Engineer: The target is a DUF2508 domain-containing protein.

Target sequence: MLIWRKKRSLRDGKKRELAKLEAELVYVDVQKAKQEWERAMRQFEDALGEDEIDYAIYVLEAAERKYQIHLKRAKRLNGMDVATTDRELSV

Starting minibinder sequence: MREFLRSLVEQGLSPDEIARRIVERASSKEEAHFMRMEVGEIMREMGMDIKEASRLILRSLKRYLQ

Structure prediction before any mutation:
């Protein structure tokens, strides 16, 4: 009887499913960070006073840091299709 | 592209000169902003104090891209 092989196979399948979920969550985080970065760029471009420009620079720099953090997470997943075209990383 | 941006940082160019080189090379406003973000990452990797330099580059970029 190979009951142990069946249980090990189910555990491996669960690990793969969790890895796919994690990849999807990182993808969502990257897309959200990209949208926040784009919004910060618009606010920076629209800023007119010295104080507003200075504030917008802080906001933009923070958004860029967040975007880079999530891109790094995606890169560590080794070819995850989250922030770049599938052709560049997965193929 | 990253090698190009690294060379700008390694040459010790002023923030205004870096912004100028970015605008000359970029094919769109969006690409210029991506290039500026990459310069910041390169400076950070090199252990530079990037706060003042990053902000000066951004101010120059806003002027050149208007």

Analyst: All structures and changes in binding discussed here are computed predictions, not measurements.

Engineer: Does predicted binding rise after K62D in the binder?

Analyst: No, it falls, and the starting design remains the current lead. Binder K62, on helix 4, hydrogen-bonds to the backbone of target F44, E45 and A47 and rests against F44 and I53. The aspartate design cannot be placed reliably, so its contacts are unknown. A short, negative side chain presumably cannot replace a long one that donates hydrogen bonds.

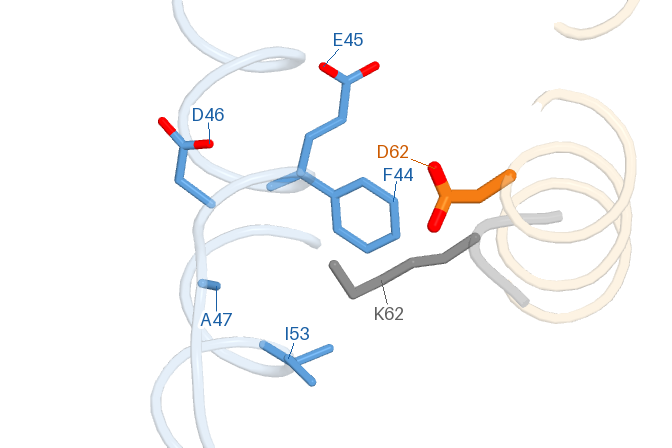
Binder change K62D, with the old side chain gray, the new one orange, and target F44, E45, D46, A47 and I53 blue. Dashes in these pictures mark polar contacts in a single prediction; the text goes by what most predictions agree on, which may be fewer bonds.

Engineer: If we swap in R55T, does the binder hold on any differently?

Analyst: Yes, it is predicted to hold on better, and this becomes the current lead. On helix 4, binder R55 lies against target I57 and Y58 and forms a salt bridge with E61. Threonine keeps only the I57 contact. That doesn't explain the gain, but it suggests the bridge is dispensable.

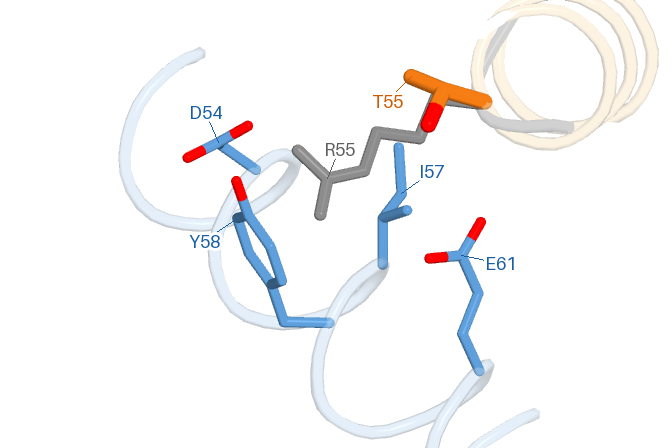
Binder change R55T with target D54, I57, Y58 and E61.

Engineer: Is the binder's R59Y enhancing, neutral or detrimental for predicted affinity?

Analyst: Detrimental, so arginine stays. Binder R59, on helix 4, forms salt bridges with target E50 and D54 and leans on I57. Tyrosine touches target I53 and I57 and hydrogen-bonds to D54, but a neutral ring probably suits this acidic patch less well than a positive charge.

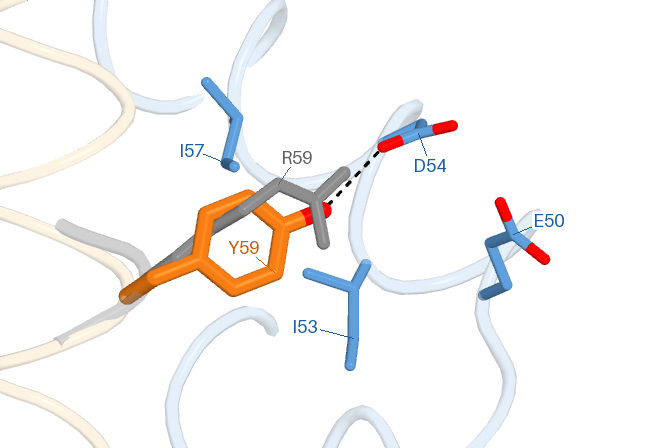
Binder change R59Y with target E50, I53, D54 and I57.

Engineer: Does modelled binding go up with M37V in the binder?

Analyst: No, it drops sharply, and methionine is kept. From helix 3, binder M37 reaches target W37, E64 and Y67, whereas the shorter, branched valine misses Y67. Binder E41 and R44 also lose contact with target Q68 and R65 respectively, and binder R59 loses its bridge to target E50. Methionine's reach and flexibility may help seat the wider interface.

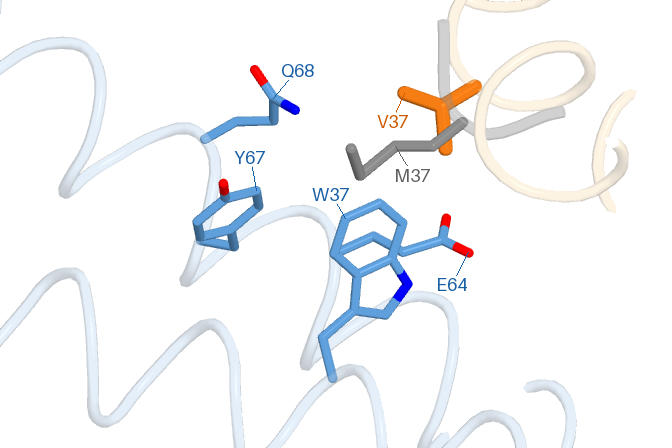
Binder change M37V with target W37, E64, Y67 and Q68.

Engineer: Does F34A alter the binder's hold?

Analyst: Yes, its predicted hold is far weaker, so the current lead stands. Binder F34, on helix 3, sits against target W37, which alanine only grazes. The binder also shifts position, and its E41 loses a salt bridge to target K72. The contact between the aromatic rings likely helps anchor the helix.

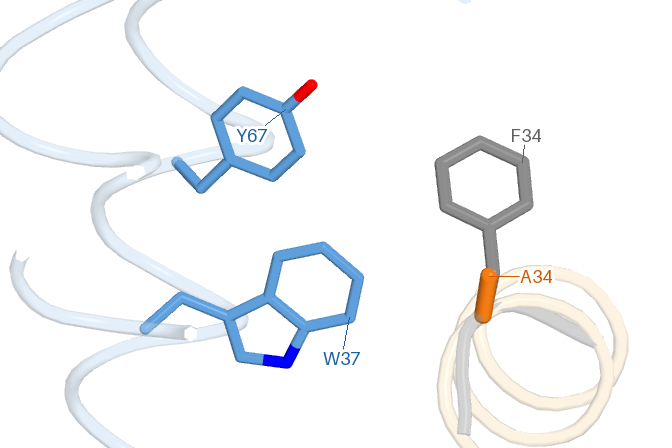
Binder change F34A with target W37 and Y67.

Engineer: How would you classify the effect of binder change R36V on affinity?

Analyst: Enhancing, in the prediction, so it joins R55T in the current lead. Binder R36, on helix 3, has a salt bridge to target E64, while valine makes no lasting contact with the target. Elsewhere, a backbone hydrogen bond appears between binder T55 and target E61. The benefit may therefore be indirect, through how the helices settle.

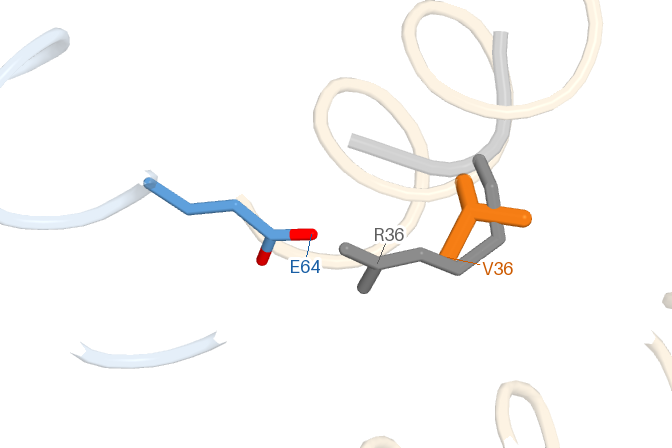
Binder change R36V with target E64.

Engineer: With V36 in the binder, does binding rise after R59Y?

Analyst: No, it is again predicted to fall, and R59 stays. Tyrosine trades the salt bridges to target E50 and D54 for a hydrogen bond to D54, touching I53 as well as I57. This time binder S54 also loses its hydrogen bond to target E61. The same outcome in both backgrounds supports the idea that charge matters here.

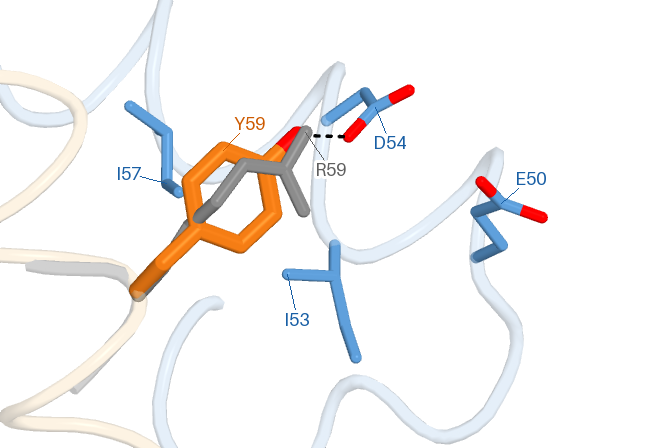
Binder change R59Y with target E50, I53, D54 and I57.

Engineer: If the binder carries H33M, does its grip change?

Analyst: Yes, the modelled grip is much weaker, so histidine is retained. Binder H33, on helix 3, contacts target M41 and F44 and hydrogen-bonds to E45. Methionine keeps the nonpolar contacts and adds target W37 and L60, but gives up the hydrogen bond. Extra greasy contact apparently cannot replace histidine's polar bond or its flat ring.

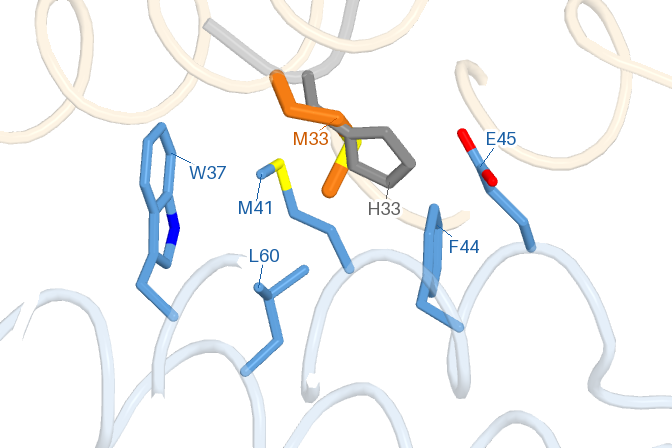
Binder change H33M with target W37, M41, F44, E45 and L60.

Engineer: Does F34D in the binder enhance affinity, harm it or leave it alone?

Analyst: It is predicted to harm it badly, and F34 stays. Phenylalanine rests on target W37, while the aspartate design yields no dependable arrangement to inspect. Together with the alanine result, this suggests that the tryptophan needs a large nonpolar partner.

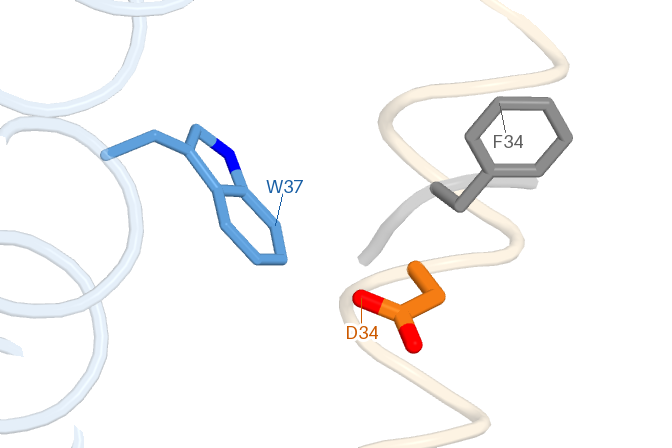
Binder change F34D with target W37.

Engineer: Does binding increase after the binder's E41D?

Analyst: No, computed binding decreases, so glutamate remains. Binder E41, on helix 3, bridges to target R65 and K72 and lies against Q68. Aspartate keeps K72 and Q68 but loses R65, plausibly because it is one carbon shorter. Other contacts rearrange too: target W37, for instance, gains binder E30 and H33 as neighbours and loses binder M37.

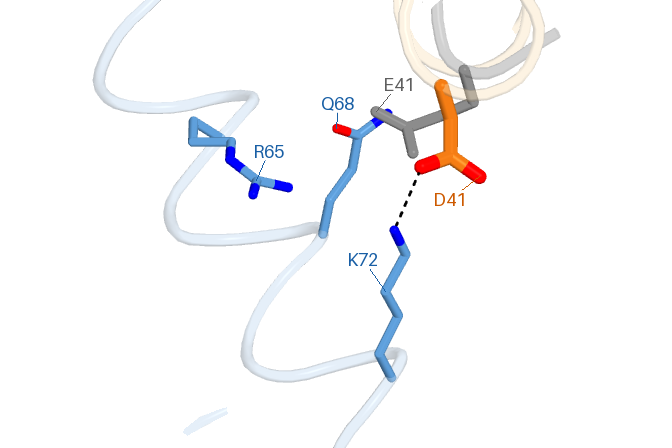
Binder change E41D with target R65, Q68 and K72.

Engineer: With G40K swapped in, does the binder hold the target differently?

Analyst: Yes, it is expected to hold more tightly, and the current lead now carries R55T, R36V and G40K. Binder G40, on helix 3, has no consistent target contact. Lysine forms a salt bridge with target E64, the former partner of binder R36. This seems to outweigh the loss of hydrogen bonding between binder T55 and target E61. Lysine also favors a helix more than glycine does, which may help.

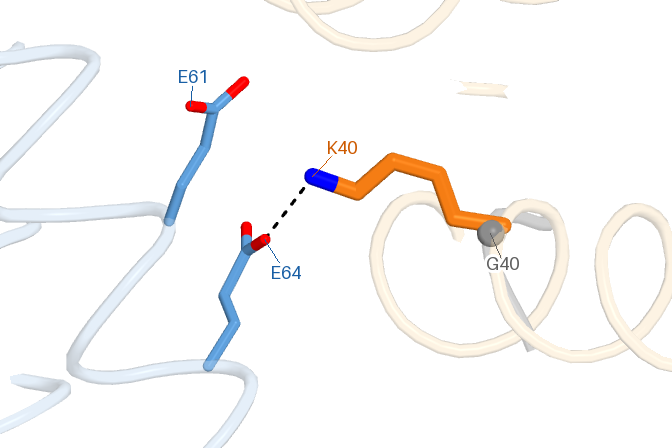
Binder change G40K with target E61 and E64.

Engineer: Is L58Y in the binder enhancing, neutral or detrimental?

Analyst: Detrimental to predicted affinity, so leucine is kept. Binder L58, on helix 4, nestles against target F44 and L60. Tyrosine keeps those, adds I57 and E64, and hydrogen-bonds to E64. However, binder E41 loses its bridge to target K72, and binder R59 leaves target I57. The larger ring may fit only at the expense of contacts elsewhere.

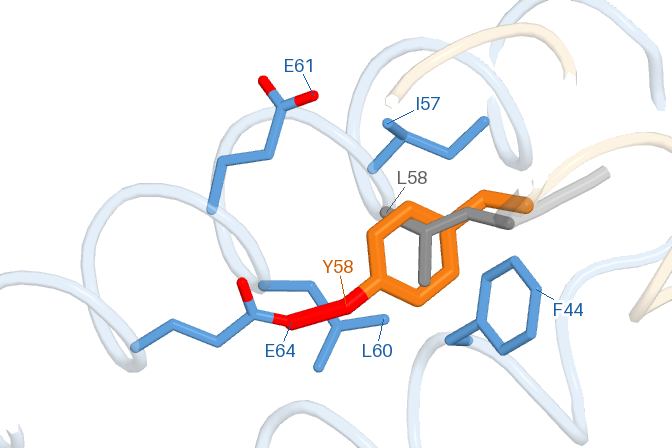
Binder change L58Y with target F44, I57, L60, E61 and E64.

Engineer: Does the binder's M37E raise binding?

Analyst: No, predicted binding falls steeply, and the current lead is unchanged. Binder M37 now lies along target E64, Y67 and Q68. Glutamate touches target W37 and hydrogen-bonds to Q68, but loses Y67 and presses a negative charge against E64, which probably repels it. Binder E41 also loses its bridge to target K72, and binder R44 its contact with target R65.

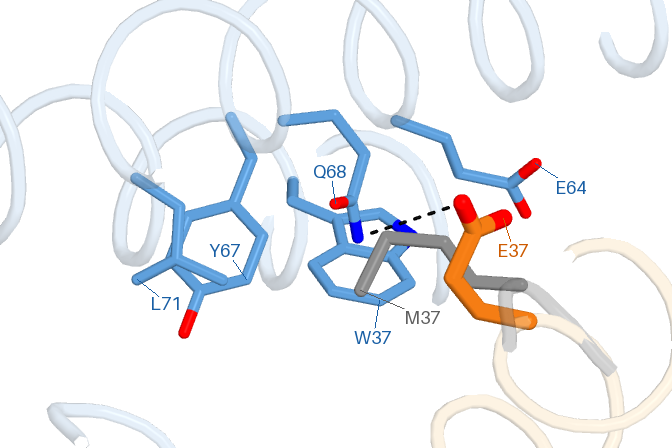
Binder change M37E with target W37, E64, Y67, Q68 and L71.

Engineer: Does T55Y make a difference to the binder's hold?

Analyst: Not really; it is modelled as about the same, so threonine stays. Binder T55 now only brushes target I57 and E61. Tyrosine rests on target I57 and hydrogen-bonds to D54, but among other shifts, binder R59 loses its bridge to D54 and binder L58 leaves target L60. The gains and losses may simply cancel.

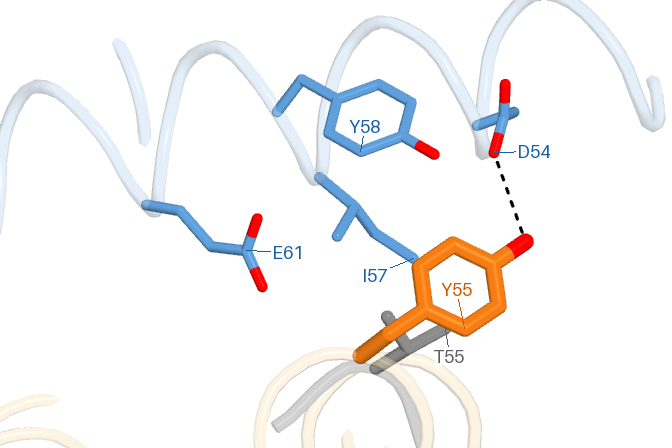
Binder change T55Y with target D54, I57, Y58 and E61.

Engineer: How do you classify the binder's K40R?

Analyst: Strongly detrimental to predicted affinity, so lysine remains. Both side chains form a salt bridge with target E64, and arginine also touches target E61. These contacts don't account for so large a drop, but positive charge alone is evidently not enough.

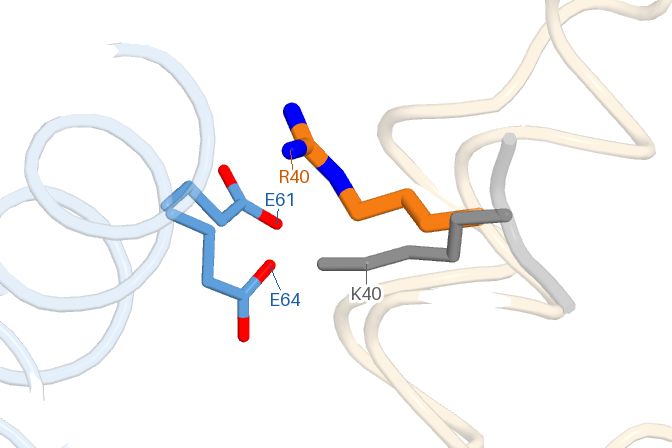
Binder change K40R with target E61 and E64.

Engineer: Does binding rise with L65H in the binder?

Analyst: No, it stays about flat in the prediction, and the change is not kept. Binder L65, near the end of helix 4, scarcely meets target E45. Histidine lies against E45 and hydrogen-bonds to it, and binder K29 gains contact with it too. Such contacts may add little where water competes for the same polar groups.

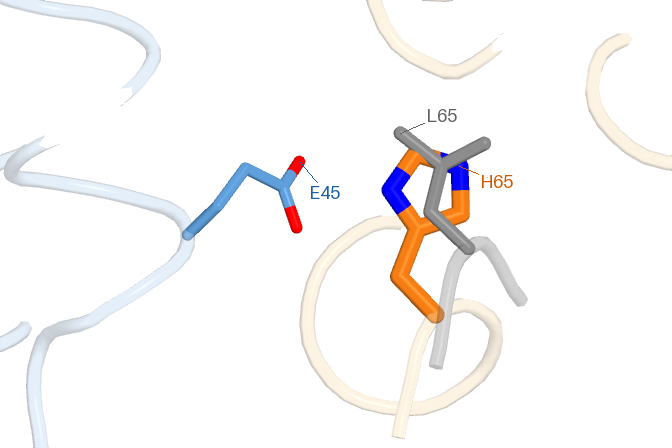
Binder change L65H with target E45.

Engineer: Which design is best overall?

Analyst: The one carrying R36V, G40K and R55T. It is predicted to bind far better than the starting design, and its interface is modelled with confidence.

Final sequence: MREFLRSLVEQGLSPDEIARRIVERASSKEEAHFMVMEVKEIMREMGMDIKEASTLILRSLKRYLQ

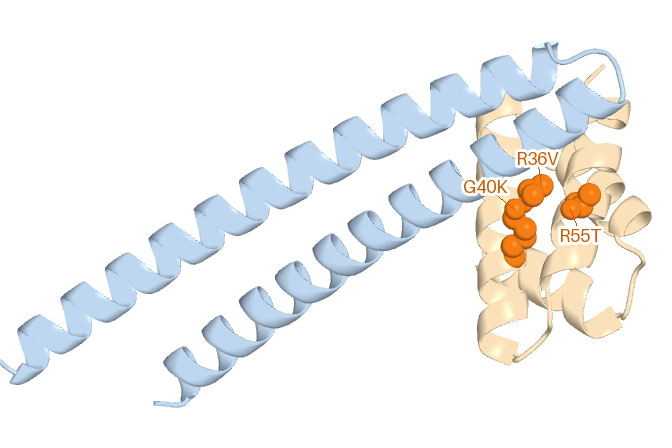
The whole final complex, with the target pale blue, the binder pale orange, and the side chains changed by R36V, G40K and R55T as orange spheres.

Engineer: What does this target want from a binder?

Analyst: The predictions favor a largely nonpolar centre on binder helices 3 and 4. That means an aromatic F34 against target W37, a long, uncharged M37 reaching target Y67, and an aliphatic L58 on target F44 and L60. Binder H33 contributes a polar ring that touches target M41 and F44 while hydrogen-bonding to E45.

Around that centre, they favor charged side chains with suitable reach: binder K40 for target E64, binder E41 for target R65 and K72, binder R59 for target E50 and D54, and binder K62 for the target backbone at F44, E45 and A47. Binder positions 55 and 65 look more tolerant, accepting tyrosine and histidine respectively.

In the binder, the predictions argue against acids at 34, 37 and 62, shorter side chains at 34, 37 and 41, methionine at 33, and tyrosine at 58 or 59. They also prefer valine at 36, lysine at 40 and threonine at 55 over arginine, even though arginine forms a salt bridge at each. An added contact is best judged alongside what it displaces.